Client: The target is methylated-DNA--[protein]-cysteine S-methyltransferase from Thermovirga, or possibly one domain of it: MVKLKVIPENTQLAKCCLSSSLGTWWVVWSDEGIVRTTTTNDERFRSIQESNPPDWLKCAWRDFWNGHKVDVVFCAYKKPQPFTMKVYETVYSIPFGSTLTYKEVAYLAGNVRASRAVGTIMRSNPWALFVPCHRVVGSDGSMRGYGGPEGIELKKALLAFERTLRLDN

The starting nanobody, numbered sequentially, is: QVQLQESGGGLVQPGGSLRLSCAASGSTISNDFVGWYRQVPGKERELVATISSDGTTNFADSARGRFTISRGNAKNTVYLQMNNLKPEDTAVYYCWSFSTRGGGPRTWGQGTQVTVSS

Backbone model:
């Protein structure tokens, strides 16, 4: 179940840079939960003070990279549309090392004709890794989204990492 | 590890009905995503029906109004009821399940043949 909290625009934010085997990530957070995960220092959050991550975020980071399901609160400035929430719930349920197709996500989220909309929602996913949009692939195995061609290489690397760790566990 | 076995296929006349079963062993699938694909030789497989962990069901346009999907939790089984069958429903039907609690790849059954012929 995705735990989502709507936060006011004036909410106090912090950010940090966290390391992984696949490079560094920026995480923006509030006292209520995760606001954004990205590979770049997002322009929208440039003025936010860097701070040490709280214990719950350190634990979430460790759990994700060890292949465990991560139980965190996700923050948004406005409540997503009902279908968008069903897509996030469906994608959040994809286990480490597994994938679903865009069409399968559309079916499971309740709109069989919405595969393109699923793709758009995944490209706009604010909580990369924790809502694991990298686990959604084309029916022919094709990789799309994730910030264009460079993001496709990262998506491939994430899936390969997860596949390797799953086999070792 | 979950293992899936399909059954209930066979030969049926146009307009007839079949109920396919996807029986699971090794672990419960009552809270899993479960779906059915079908495949005609030489064509790409088609996603026909799904049942989500919360019980939401969806169907391809080709199946809507004729097929239903349900869980038999006491028997750890998912059913695909197919009514008003047409020759174009002829295919091998595969069930799959996808755990929402654990890791690992989705599980596939071996398939069951459905033939709709006069």
């Amino acid at each position: 179940m995705v735990k989502l909290k709507v936060i006011p625009e004036n909410t106090q934010l912090a950010k940090c840079c966290l390391s992984s085997s696949l490079g560094t990530w920026w995480v923006v957070w509030s006292d209520e939960g995760i606001v954004r995960t990205t590979t770049t220092n997002d322009e929208r959050f440039r003025s936010i003070q860097e701070s040490n991550p709280p214990d719950w975020l350190k634990c979430a980071w460790r759990d994700f990279w060890n292949g465990h399901k991560v139980d965190v609160v996700f923050c948004a400035y406005k409540k997503p549309q009902p279908f968008t929430m069903k897509v996030y719930e469906t994608v959040y349920s994809i286990p480490f090392g597994s994938t679903l197709t865009y069409k399968e996500v559309a079916y499971l989220a309740g709109n069989v004709r919405a595969s393109r909309a699923v793709g758009t929602i995944m490209r706009s996913n604010p909580w990369a890794l924790f809502v694991p949009c990298h686990r959604v692939v084309g029916s022919d195995g094709s990789m799309r989204g994730y910030g264009g061609p460079e993001g496709i290489e990262l998506k491939k690397a994430l899936l390969a990492f997860e596949r390797t760790l799953r086999l070792d566990n | 590890q979950v293992q899936l076995q399909e059954s209930g296929g066979g030969l049926v006349q146009p307009g007839g009905s079949l109920r396919l079963s996807c029986a699971a062993s090794g672990s419960t699938i009552s809270n899993d995503f479960v779906g059915w694909y079908r495949q005609v030789p030489g064509k790409e497989r088609e996603l026909v029906a799904t049942i989500s962990s919360d019980g939401t069901t969806n169907f391809a346009d080709s199946a809507r109004g004729r097929f239903t999907i349900s869980r038999g939790n006491a028997k750890n089984t998912v059913y695909l009821q197919m009514n008003n069958l047409k020759p174009e429903d002829t295919a091998v039907y595969y069930c799959w399940s996808f755990s929402t609690r654990g890791g690992g790849p989705r599980t596939w059954g071996q398939g069951t043949q459905v033939t709709v012929s006069s």

Consultant: Every structure and binding effect we discuss is computed, not measured.

Client: The first candidate is Thr56Asp/Asn58Lys, in the binder's CDR2. Thr56 only grazes target Lys86, while Asn58 hydrogen-bonds to the backbone of target Tyr107 and rests against Tyr107, Gly110 and Val112.

Consultant: The predicted effect is strongly negative, with no reliable binding mode. Lysine probably cannot reproduce the short amide's hydrogen bond, but either substitution could be responsible. The starting design remains the template, the best so far, on which the next candidate is built.

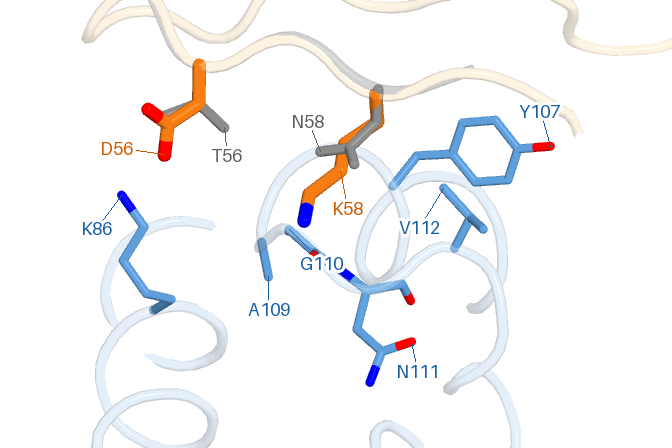
Thr56Asp/Asn58Lys overlaid on the template's pose near target Lys86, Tyr107, Gly110 and Val112, with old side chains gray, new ones orange and target residues blue. Dashes in these pictures mark polar contacts in a single prediction; the text follows the consensus of the predictions, so the two can differ.

Client: What about Ser99Trp/Gly103Tyr in CDR3? Ser99 lies just within reach of target Ser93 and Pro95, and Gly103 brushes target Pro95 and Phe96.

Consultant: That gives a large predicted gain and becomes the template. Tyr103 packs against target Gly67 and Phe96, while Trp99 makes no lasting contact. The added aromatic packing is a plausible cause, though tryptophan could contribute by shaping the loop.

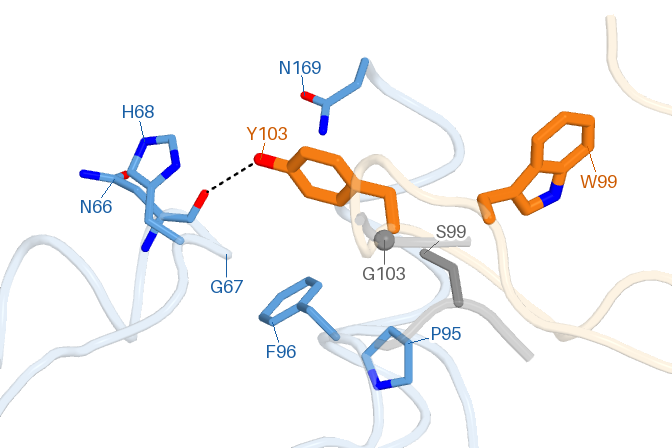
Ser99Trp/Gly103Tyr with target Gly67, Pro95 and Phe96.

Client: Tyr103Phe takes the hydroxyl off that ring lying against target Gly67 and Phe96. What follows?

Consultant: Predicted affinity decreases. Phenylalanine settles against target Arg166 instead. The hydroxyl may help position the ring or suit a partly exposed site, although no specific hydrogen bond accounts for the difference. Tyrosine stays.

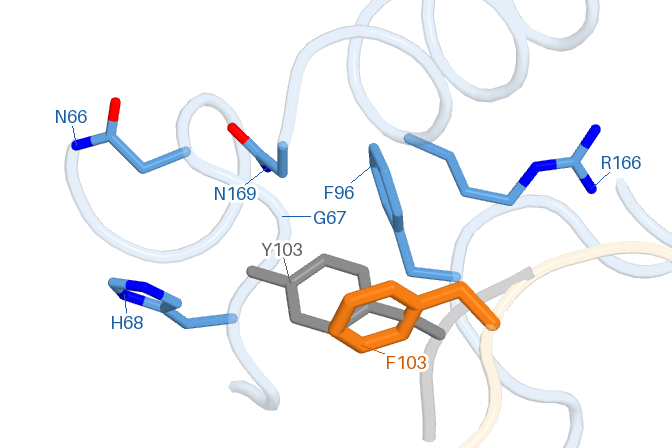
Tyr103Phe with target Gly67, Phe96 and Arg166.

Client: Next is Phe33Ile/Tyr103Gly. Phe33, in CDR1, nestles against target Thr90, Ser93, Leu100 and Leu108, and Tyr103 has its Gly67 and Phe96 contacts.

Consultant: The pair is expected to hurt badly, and the complex cannot be placed with confidence. Losing both rings probably strips packing from separate patches of the target, but this candidate cannot apportion the damage.

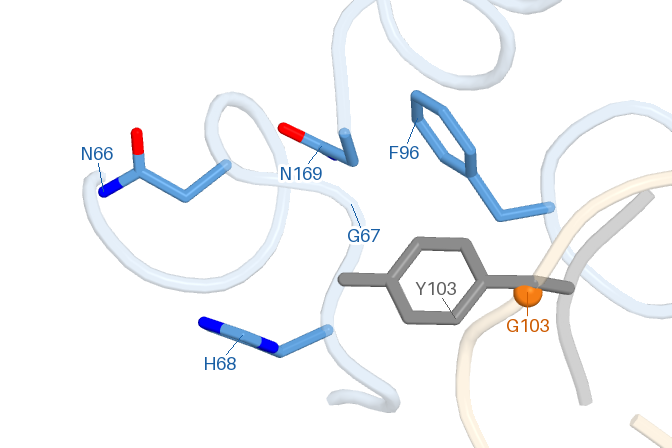
The Tyr103Gly substitution with target Gly67 and Phe96.

Client: And Tyr103Glu/Gly104Leu? Besides that tyrosine's packing, it involves Gly104, whose backbone hydrogen-bonds to the backbone of target Phe96.

Consultant: The predicted loss is large, with no dependable pose. Glutamate is a poor substitute for a ring on a hydrophobic neighbor, and leucine restricts the backbone more than glycine does. Either could unsettle this part of CDR3.

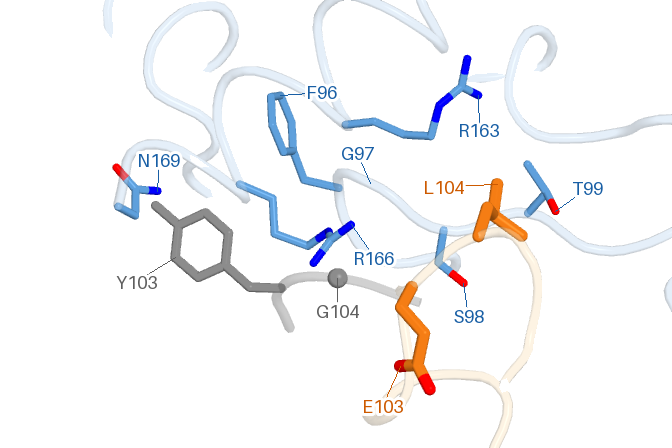
Tyr103Glu/Gly104Leu overlaid on the template's pose near target Phe96, Arg163 and Arg166.

Client: How does Thr56Asp fare alone? In this template, Thr56 lightly touches target Lys86 and Gly110.

Consultant: Predicted affinity falls sharply, and no convincing pose emerges. Aspartate is enough to do harm without Asn58Lys, despite the nearby lysine. Threonine's faint contacts don't explain this; crowding another negative charge beside binder Asp54, which already pairs with target Lys86, is one possibility.

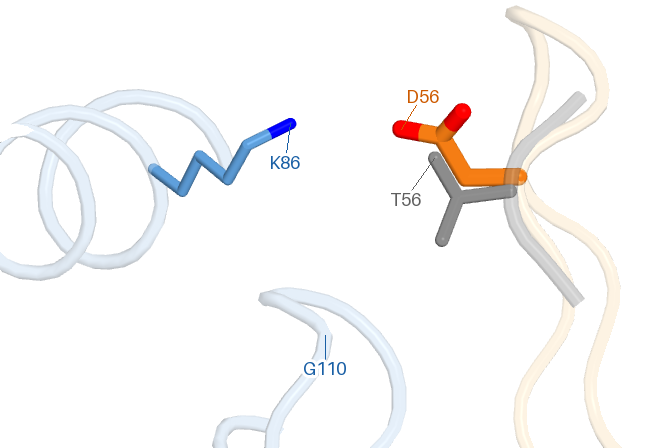
Thr56Asp overlaid on the template's pose near target Lys86 and Gly110.

Client: Gly102Asn/Pro105Leu is in CDR3. Gly102 skims target Pro95, and Pro105 skims target Gly97 and Ser98.

Consultant: Its predicted effect is very negative, leaving the binding mode unresolved. Glycine permits unusual turns and proline stiffens the backbone, so I suspect a change in loop shape, without knowing which substitution matters more.

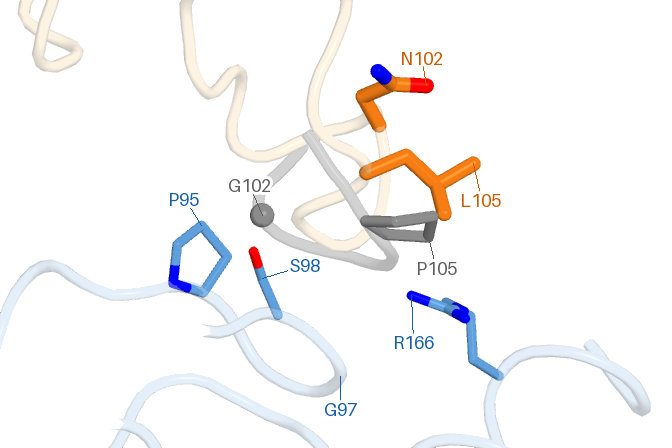
Gly102Asn/Pro105Leu overlaid on the template's pose near target Pro95, Gly97 and Ser98.

Client: Consider Ile51Tyr/Phe98Tyr. Ile51, in CDR2, hardly reaches target Leu108, whereas Phe98, in CDR3, sits against target Pro95, Ser98 and Leu100.

Consultant: A large predicted loss results. Tyr51 has no stable target contact, and Tyr98 keeps only Leu100. Elsewhere, binder Tyr37 stops packing on target Glu104, binder Asn58 leaves target Gly110, and binder Arg106 loses its hydrogen bond to the backbone of target Thr99. The extra hydroxyl at 98 may not fit, though Tyr51 could also disturb the binder.

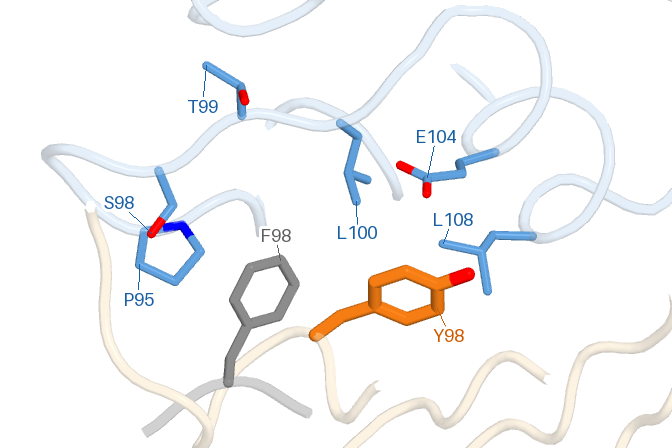
The Phe98Tyr substitution with target Pro95, Ser98 and Leu100.

Client: What happens with Phe59Leu/Phe98Thr? Phe59, in CDR2, sits at the fringe of target Tyr107 and Val112, and Phe98 has the packing just described.

Consultant: Predicted affinity decreases greatly, and the binder adopts a different pose. Leu59 merely grazes target Leu108, and Thr98 grazes target Ser98 and Arg166. Threonine is probably too small to replace the ring, but the effect of Leu59 cannot be separated out.

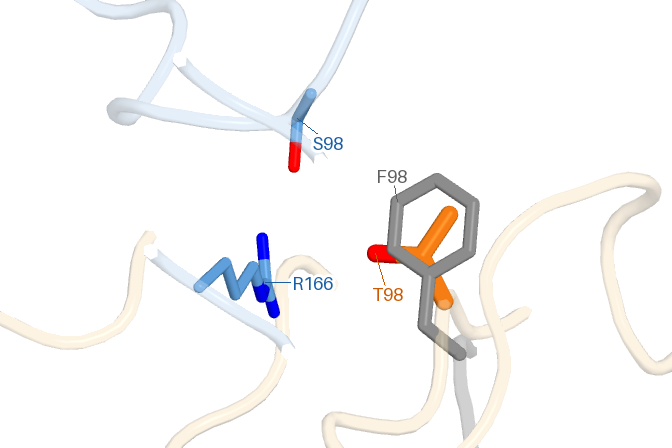
Phe98Thr near target Ser98 and Arg166, with the template laid onto the candidate's pose.

Client: Now Gly104Leu by itself, at the glycine that bonds backbone to backbone with target Phe96.

Consultant: It is expected to hurt. The pose shifts, and Leu104 gives up that bond for glancing contact with target Thr99 and Arg163. Binder Gly102 gains a backbone hydrogen bond with target Thr99, while binder Asn58 loses target Gly110. Glycine likely allows a close approach that a bulky side chain prevents.

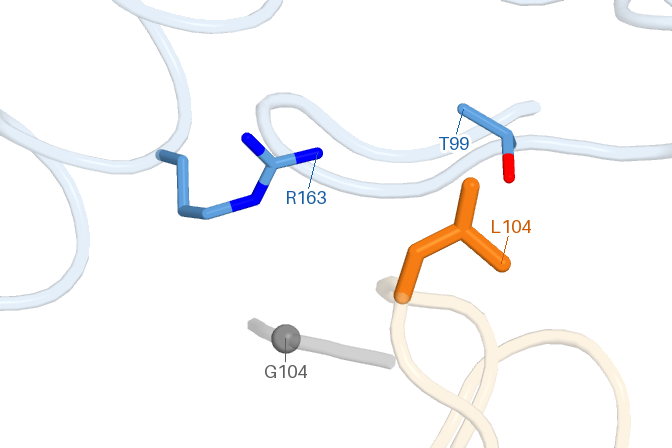
Gly104Leu near target Thr99 and Arg163, with the template laid onto the candidate's pose.

Client: Thr50Ile changes a CDR2 residue tucked against Tyr107 and Leu108 on a target helix. What is the prediction?

Consultant: A steep predicted loss. Ile50 packs on target Glu104 and Leu108 in a shifted pose. Binder Ala60 picks up target Tyr107, but packing disappears between binder Tyr37 and target Glu104, binder Asn58 and target Gly110, and binder Phe98 and target Pro95. A little extra bulk here seems to push the whole interface out of register.

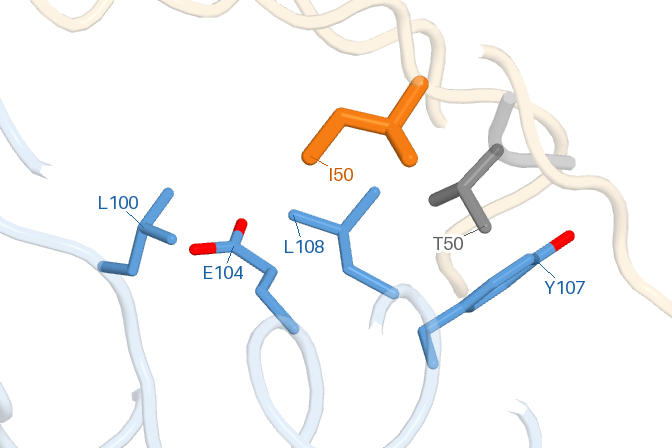
Thr50Ile with target Glu104, Tyr107 and Leu108.

Client: And Ile51Phe/Tyr103Ile? Ile51 has its slight contact with target Leu108, and Tyr103 lies on target Gly67 and Phe96.

Consultant: The predicted effect is negative. Phe51 still only brushes Leu108, while Ile103 packs against target Phe96 and Arg166. Hydrophobic contact alone may not replace tyrosine, although Phe51 could share the blame.

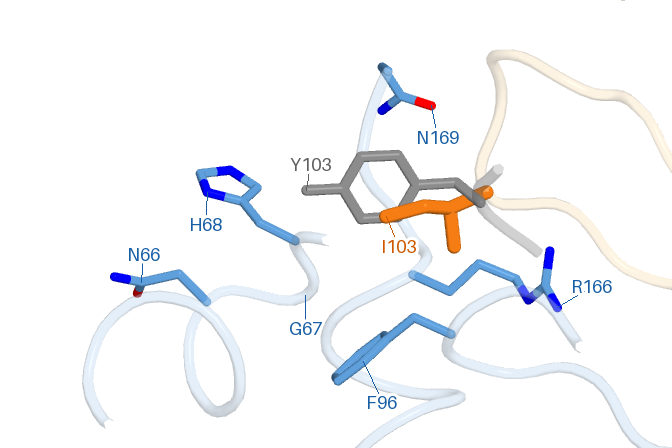
The Tyr103Ile substitution with target Gly67, Phe96 and Arg166.

Client: Asn58Tyr replaces the amide that bonds to the target's Tyr107 backbone and fits beside Gly110 and Val112. How does it do?

Consultant: It is expected to hurt severely, and no trustworthy pose remains. This spot appears to need a compact hydrogen-bonding group, and tyrosine's hydroxyl probably sits too far out to serve.

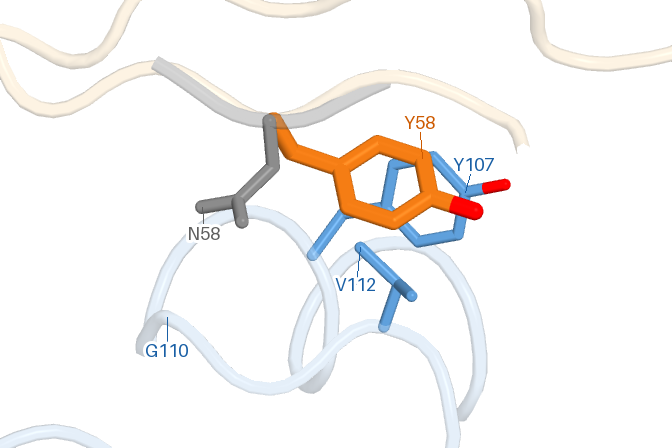
Asn58Tyr overlaid on the template's pose near target Tyr107, Gly110 and Val112.

Client: Phe98Trp enlarges the ring that meets target Pro95, Ser98 and Leu100. What does that do?

Consultant: Predicted affinity drops steeply, with the binder's placement uncertain. Taken with the tyrosine and threonine candidates, which each carried another substitution, this suggests a space closely matched to phenylalanine.

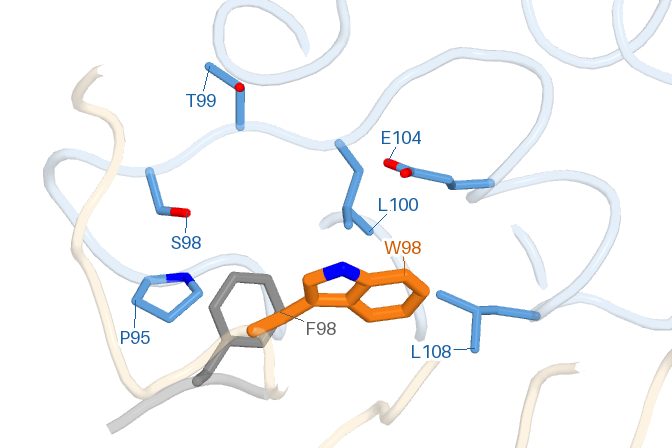
Phe98Trp overlaid on the template's pose near target Pro95, Ser98 and Leu100.

Client: What about Asp32Asn in CDR1? Asp32 makes no persistent contact with the target.

Consultant: Predicted affinity increases, and this candidate becomes the template, retaining Trp99 and Tyr103. Asn32 makes no persistent contact either, so direct interactions don't explain the gain. Removing the charge might affect the loop's shape or longer-range electrostatics.

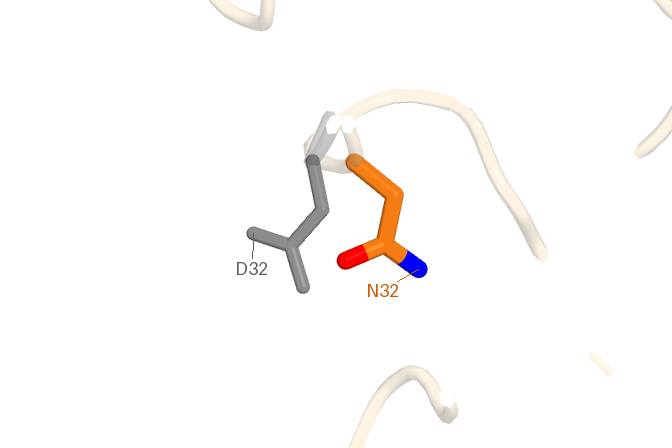
Asp32Asn, with no target residue close enough to be drawn.

Client: Next comes Trp96Lys, at the base of the binder's CDR3. Trp96 presses against target Leu100 and Glu104.

Consultant: The predicted effect is heavily negative, and there is no credible pose. Lysine could in principle pair with Glu104, but its thin, charged side chain probably cannot replace the broad ring covering Leu100.

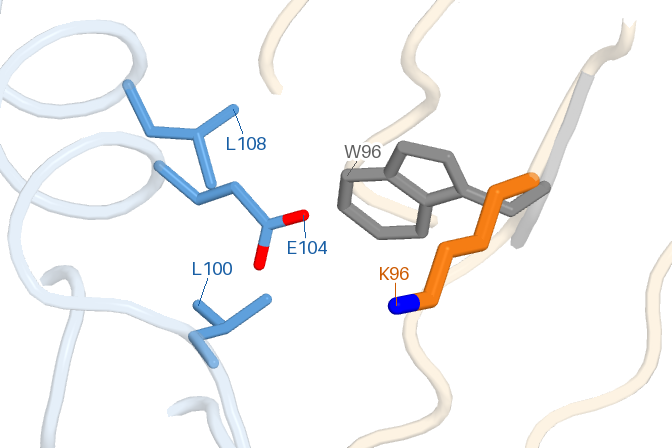
Trp96Lys overlaid on the template's pose near target Leu100 and Glu104.

Client: And Tyr103Gly alone? In the current template, Tyr103 packs against target Phe96 and Arg166.

Consultant: That brings a predicted loss. Gly103 only skims target Pro95, Phe96 and Arg166. Binder Gly104 gains a backbone hydrogen bond to target Ser98, but binder Tyr37 stops packing on target Glu104. This supports a real share for tyrosine in the earlier predicted gain. The loss is milder than with Phe33Ile/Tyr103Gly, suggesting that Phe33 matters too, although the templates differ.

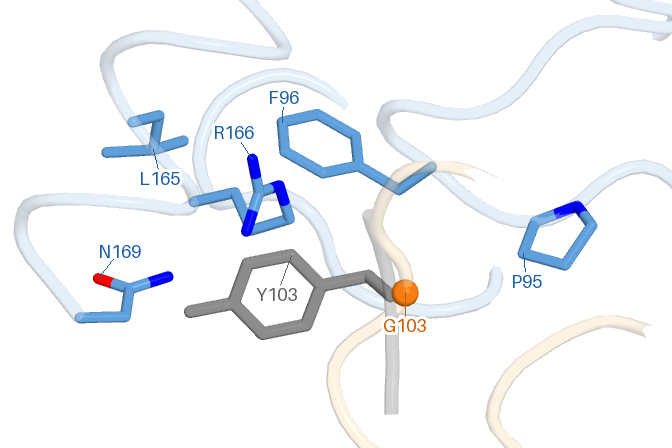
Tyr103Gly with target Pro95, Phe96 and Arg166.

Client: How about Asn58His/Phe59Met? Asn58 still holds the target's Tyr107 backbone and packs by Gly110 and Val112, while Phe59 lightly touches target Tyr107 and Val112.

Consultant: Predicted affinity decreases markedly, and no pose is well supported. Histidine can form hydrogen bonds, but its ring may not fit where the amide does. Met59 may contribute as well.

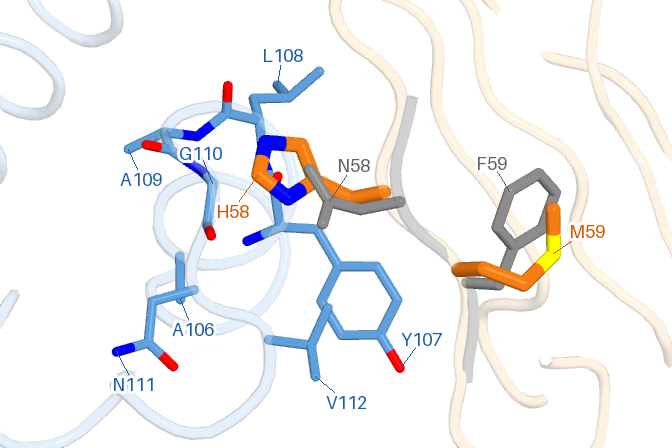
Asn58His/Phe59Met overlaid on the template's pose near target Tyr107, Gly110 and Val112.

Client: Which design comes out best overall?

Consultant: The one carrying Asp32Asn/Ser99Trp/Gly103Tyr, with a large predicted gain over the start and a confidently modelled interface. Its sequence is: QVQLQESGGGLVQPGGSLRLSCAASGSTISNNFVGWYRQVPGKERELVATISSDGTTNFADSARGRFTISRGNAKNTVYLQMNNLKPEDTAVYYCWSFWTRGYGPRTWGQGTQVTVSS

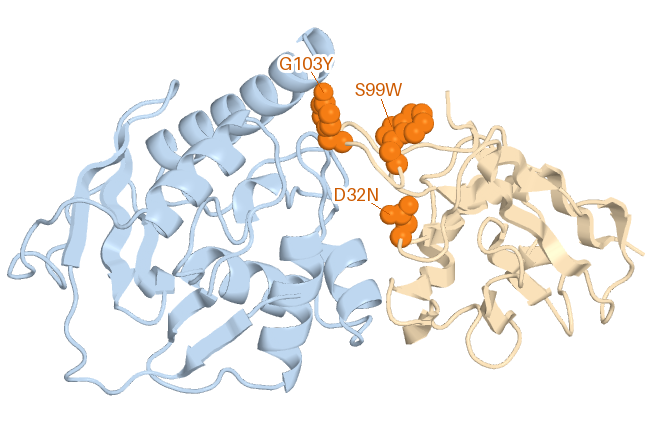
The whole final complex, with the target pale blue, the binder pale orange and side chains that differ from the start as orange spheres.

Client: So what does this target want from a binder?

Consultant: The predictions favor aromatic side chains around target Leu100: binder Phe33, which also reaches Thr90, Ser93 and Leu108; binder Trp96, which also meets Glu104; and binder Phe98, beside Pro95 and Ser98. Along the target helix bearing Tyr107 and Leu108, they favor compact residues, with Thr50 for packing and Asn58 for a hydrogen bond to the backbone.

In CDR3, tyrosine is preferred at 103, against target Phe96 and Arg166, followed by a glycine that bonds to the Phe96 backbone. Neutral Asn32 is favored over aspartate for unclear reasons, and Trp99 is carried along without a separate test.

Other polar contacts in the model also go untested: binder Tyr37 and Arg106 with target Glu104, Arg106 with the target's Thr99 backbone, binder Ser52 with the target's Leu108 backbone, and salt bridges from binder Asp54 to target Lys86 and binder Asp61 to target Arg113.

The predictions argue against extra bulk at binder positions 50, 58, 98 and 104, aspartate at 56, lysine at 96, and replacing Tyr103. Changing Gly102 and Pro105 together is also disfavored. Overall, they favor keeping the snug central fit and adding packing at its edge through CDR3.